Scientist: The target is the Bacillus competence protein ComK: MNLKQIISSYVISPKTQALLPERHIDYCTKIVETDQTYYINTPILSLIEQACLEGYSTYEGRRAAVKHFTGYHKKIPIPIIPSQNIFAFPTLSPQQFDCCWLFPKHIQSIQPSPQNKTHSIVKMKNNQILLIKQSYNILRKQMHRSAFTMVIQRDRASIHN

The starting nanobody, numbered sequentially along its chain, is: QVQLVESGGGLVQAGGSLRLSCAASGRDLLLIGMGWFRQAPGKEREFVAAINWFGGSTYYADSVKGRFTISRDNAKNTVYLQMNSLKPEDTAVYYCAADYVFHTRHYRPEYYDYWGQGTQVTVSS

Colleague: All structures and binding changes here are computed, and none has been confirmed by measurement.

Scientist: What does Y100E+F102M do in the binder's CDR3?

Colleague: The starting design has no reliable pose, so neither aromatic residue has a known partner. The variant comes out behind in the prediction. It also lacks a dependable pose, leaving the result unexplained.

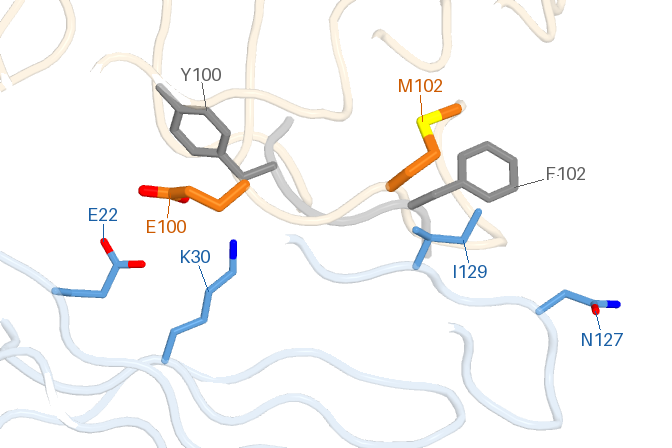
Y100E+F102M near target E22, K30, N127 and I129, with old side chains gray, new ones orange and target residues blue. Each close-up shows one of several predicted models, with close polar atoms joined by dashes; only those that persist from model to model count as bonds in the text.

Scientist: And F102P+D113S, also in CDR3, with no established contacts to begin from?

Colleague: Predicted affinity is lower. Proline removes a backbone NH and serine removes a charge, but the placement is too uncertain to blame either.

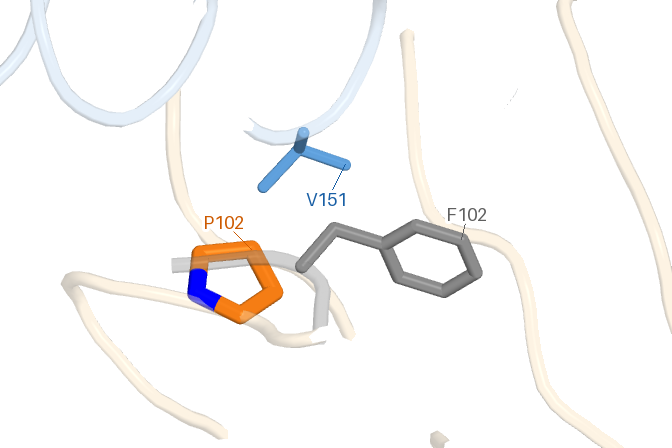
F102P near target V151, with the old binder laid onto the new pose.

Scientist: D99's partners are unknown too. What about D99N, which swaps this CDR3 acid for its amide?

Colleague: It is predicted to be deleterious. The charge may matter, though no trustworthy pose shows why.

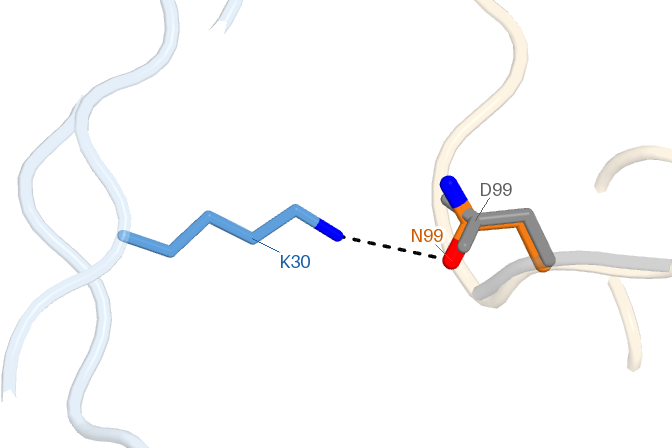
D99N with target K30.

Scientist: How does D113Y fare, putting a ring in place of another unplaced acid?

Colleague: It falls behind in the prediction, and the binding mode remains unresolved. The starting design is still the incumbent.

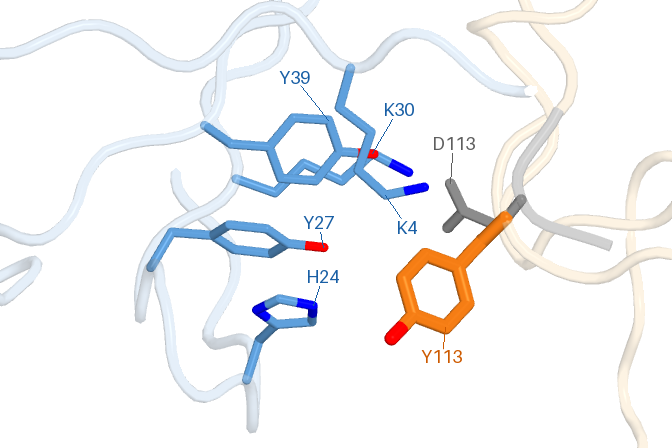
D113Y among target K4, H24, Y27, K30 and Y39.

Scientist: L29S+E110Q changes CDR1 and CDR3, again without known contacts. What happens?

Colleague: Predicted affinity is far higher, and this becomes the incumbent. A credible pose appears, with binder Q110 against target L3 and binder S29 lacking a consistent partner. Shedding an exposed greasy side chain or a negative charge could help, but the two effects aren't separated.

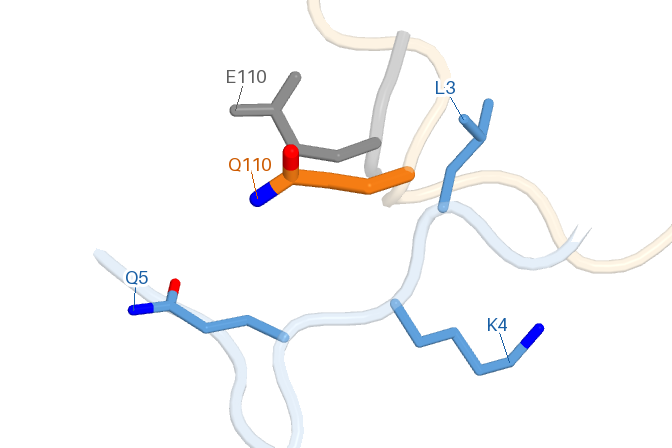
E110Q beside target L3, K4 and Q5.

Scientist: What of L31P+T104I? In CDR1, L31 has no stable contact. In CDR3, T104 hydrogen-bonds to the target's T34 backbone, and touches target Q128 through packing and both side-chain and backbone hydrogen bonds.

Colleague: It comes out far ahead in the prediction, and both changes are kept. I104 loses the hydroxyl's bonds but retains the packing and backbone bond to Q128, while P31 grazes target Q115. Binder S29 now bonds to target H119 and rests against it and L131, though binder N52 loosens from target I129. Proline may organize CDR1, or isoleucine may fit better.

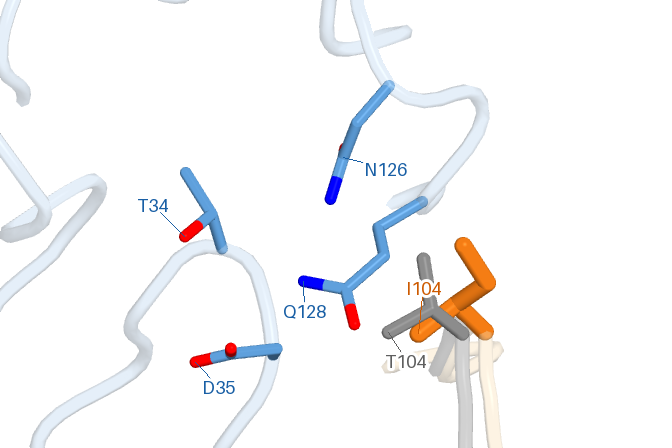
T104I near target T34, D35, N126 and Q128.

Scientist: P31 only brushes target Q115. What does P31V do?

Colleague: It is predicted to be neutral, so proline stays. V31 skims target L131. Binder L30 gains packing on target L131 and K133, and N52 on I129, but binder D28 loses its salt bridge to K133 and S29 leaves H119. These shifts may cancel, and proline itself seems dispensable.

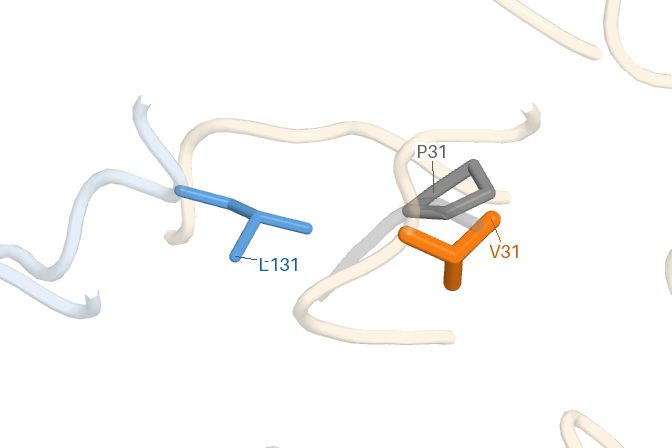
P31V beside target L131.

Scientist: Binder D99 forms a salt bridge with target K30, and F102 pairs backbone to backbone with target I129. How about D99E+F102L?

Colleague: Predicted affinity is much lower, and the pose becomes unreliable. Although both changes look conservative, a longer acid could misplace the salt bridge, and losing the ring could unsettle CDR3.

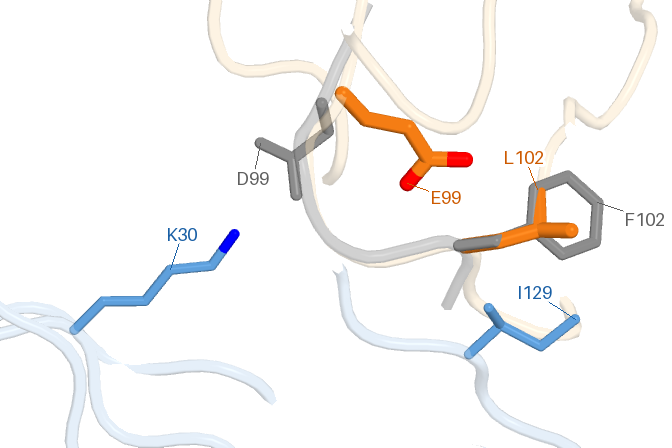
D99E+F102L with target K30 and I129.

Scientist: And Y107D, at a CDR3 position with no lasting target contact?

Colleague: That is predicted to be beneficial and joins the incumbent. D107 has no regular partner either. Binder Y111 gains a hydrogen bond to the target's T37 backbone, while packing fades between binder S29, R45 and F54 and target H119, M1 and I129, respectively. The effect is probably indirect, perhaps through loop shape or charge.

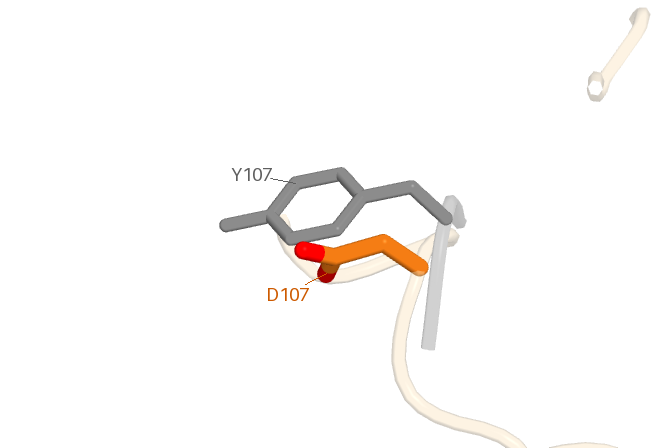
Y107D, with no target residue close enough to draw.

Scientist: In CDR1, I32 nestles against target I129, L130 and L131, while F102 makes its backbone bond to I129. What does I32M+F102I give?

Colleague: It lands far behind in the prediction. M32 keeps L131 and reaches target I121, but leaves I129 and L130. I102 keeps the backbone bond and adds packing on I129, while binder Y111 loses its bond to target T37. A poorer fit along this hydrophobic strand is plausible.

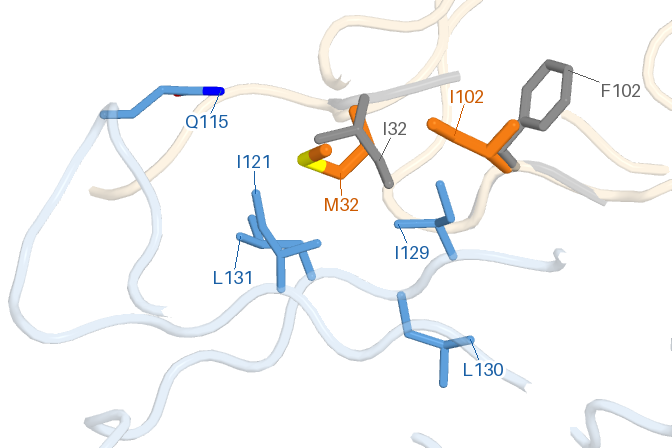
I32M+F102I near target Q115, I121, I129, L130 and L131.

Scientist: S29L+Q110E restores the original residues. S29 currently bonds to target H119 and touches L131, and Q110 lies against target L3. What follows?

Colleague: The reversal is predicted to be strongly deleterious. E110 still touches L3. L29 contacts target H119, L131 and K133 but cannot make serine's hydrogen bond. Binder D28 loses its K133 salt bridge, and L30 its backbone bond to target Q115. Leucine may crowd CDR1, although the restored charge could also contribute.

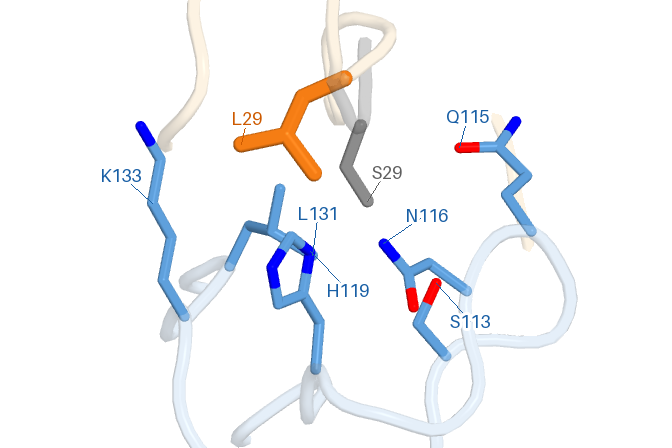
S29L near target Q115, H119, L131 and K133.

Scientist: What about I32M alone, at that contact with target I129, L130 and L131?

Colleague: Predicted affinity is lower. M32 keeps those partners and adds target I121, but binder L30 trades its backbone bond to target Q115 for packing. Compact, branched isoleucine may seat CDR1 better. The drop is smaller than with I32M+F102I, suggesting that F102I carried its own cost there.

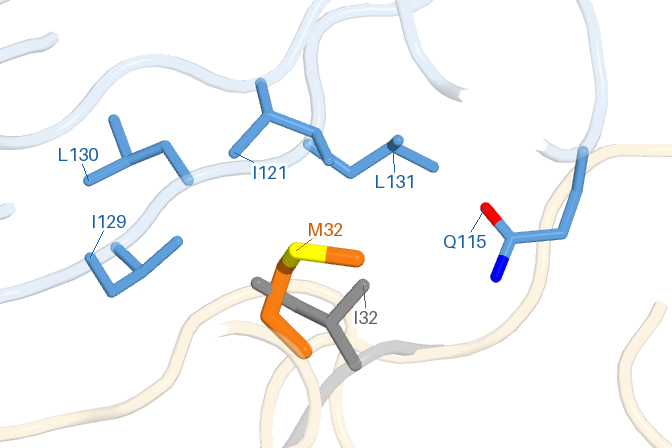
I32M near target Q115, I121, I129, L130 and L131.

Scientist: In CDR2, N52 makes only glancing contact with target I129. How does N52M do?

Colleague: It comes out far behind in the prediction, with no dependable pose. So light a contact doesn't explain that. Asparagine may support the binder's loop, or methionine may not fit.

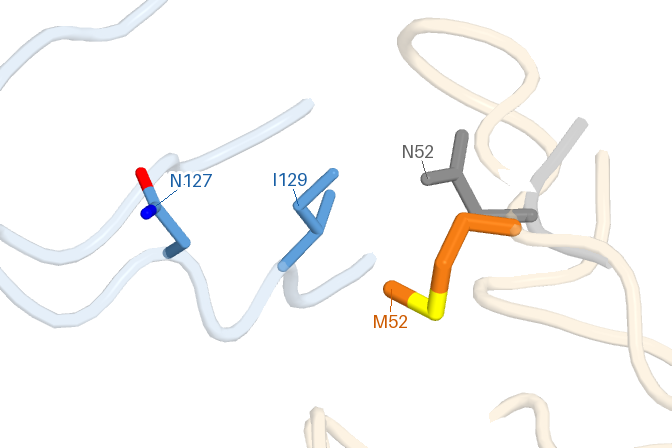
N52M near target N127 and I129, with the variant laid onto the earlier design's pose.

Scientist: And L30I+I32K? L30's backbone bonds to target Q115, and I32 covers target I129, L130 and L131.

Colleague: Predicted affinity is far lower, and the placement turns uncertain. Burying lysine's charge against hydrophobic residues is a likely cost, though L30I's share is unknown.

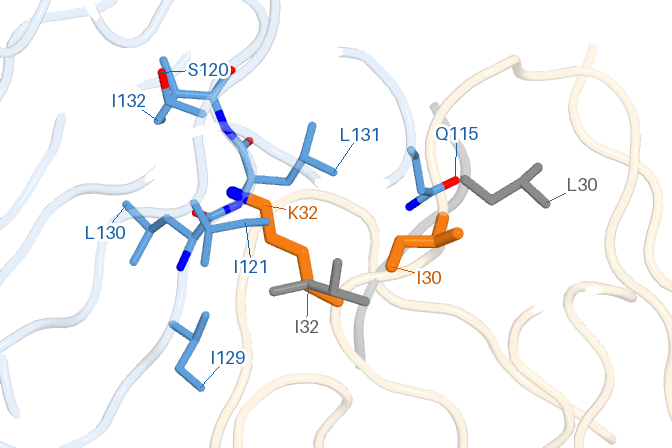
L30I+I32K near target Q115, I129, L130 and L131, with the variant laid onto the earlier design's pose.

Scientist: F54 in CDR2 leans on target P114 and I121. What does F54I change?

Colleague: The prediction is about level, so F54 stays. I54 keeps those contacts and adds target I129. This patch seems to accept hydrophobic bulk with or without a ring.

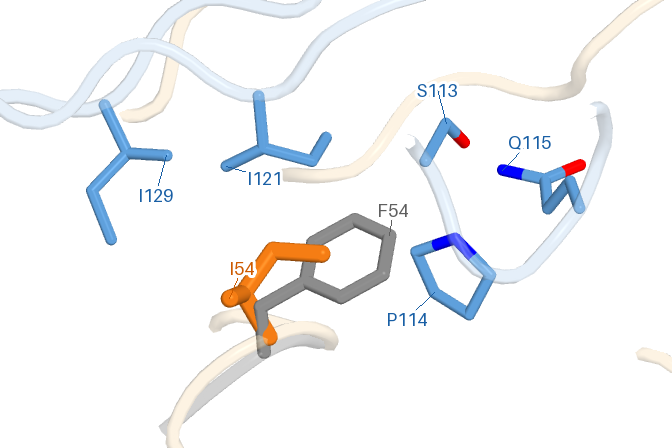
F54I near target P114, I121 and I129.

Scientist: What about D28I+I104S? D28 in CDR1 packs and forms a salt bridge with target K133, while I104 packs and makes a backbone bond with target Q128.

Colleague: It is predicted to be highly deleterious. I28 touches K133 and target H119 but cannot pair charges. S104 recovers threonine's hydrogen bonds to target T34 and Q128, while binder Y111 loses its bond to target T37. The missing salt bridge or the smaller side chain at 104 could be responsible. Extra hydrogen bonds don't guarantee a gain.

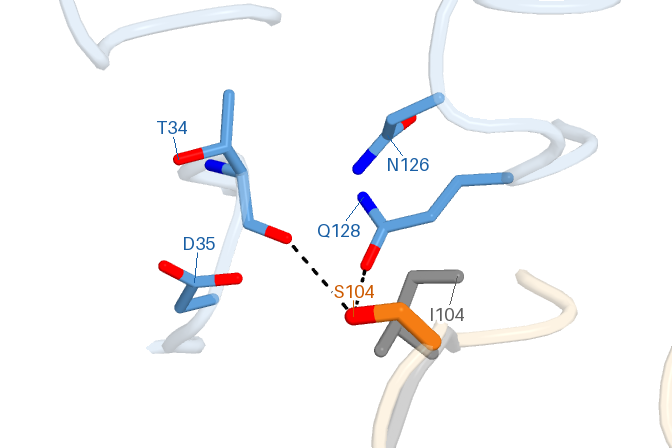
I104S near target T34, D35, N126 and Q128.

Scientist: And S29G+I32L, given S29's contacts with target H119 and L131, and I32's with I129, L130 and L131?

Colleague: It falls far behind in the prediction. G29 loses serine's contacts and just grazes target Q115, while L32 keeps isoleucine's partners and adds target I121. Glycine may loosen CDR1, and leucine's different branching may fit less well.

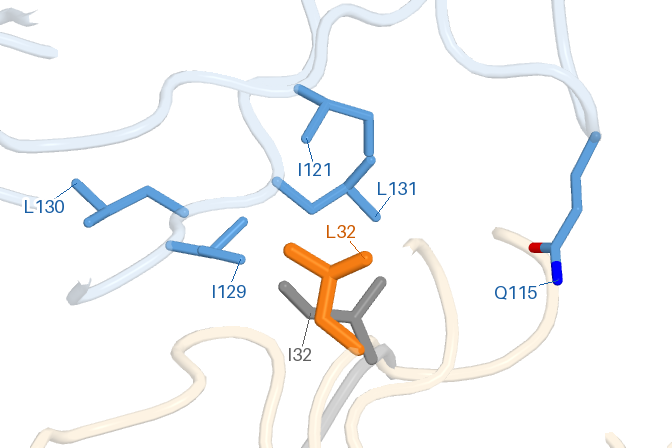
I32L near target Q115, I121, I129, L130 and L131.

Scientist: Which design is best overall?

Colleague: The one carrying L29S+L31P+T104I+Y107D+E110Q, with a confidently modelled interface and far higher predicted affinity than the start: QVQLVESGGGLVQAGGSLRLSCAASGRDSLPIGMGWFRQAPGKEREFVAAINWFGGSTYYADSVKGRFTISRDNAKNTVYLQMNSLKPEDTAVYYCAADYVFHIRHDRPQYYDYWGQGTQVTVSS

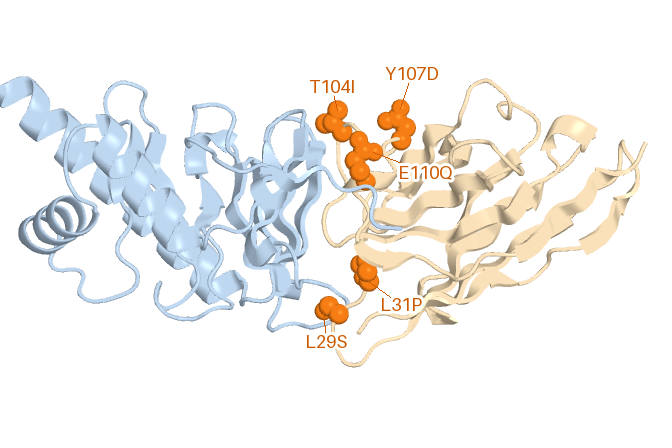
The final complex, with the target pale blue, the binder pale orange and side chains differing from the start as orange spheres.

Scientist: So what does this target want from a binder?

Colleague: The predictions favor a CDR3 that pairs with the target's hydrophobic strand. Binder Y100 and F102 make backbone bonds to target L131 and I129, V101 covers L130, and I104 holds Q128. Isoleucine is preferred at binder 32 over this strand, while 54 takes phenylalanine or isoleucine.

Around that core, they favor acids facing target lysines: binder D28 at K133, D99 at K30, and D113 at K4 and K30, despite target E22 nearby. Small, polar S29 suits target H119. Binder H103, R105 and Y111 hydrogen-bond along target D35 to T37, and Q110 and Y112 meet target L3 and K4. Aspartate is preferred to tyrosine at binder 107, away from direct contact.

They disfavor methionine at binder 32 or 52, and neutralizing D99 or D113 was unfavorable in the starting design. Paired changes also caution against a charge at 32, leucine or glycine at 29, and losing D28 or the ring at 102, though those effects were never tested singly.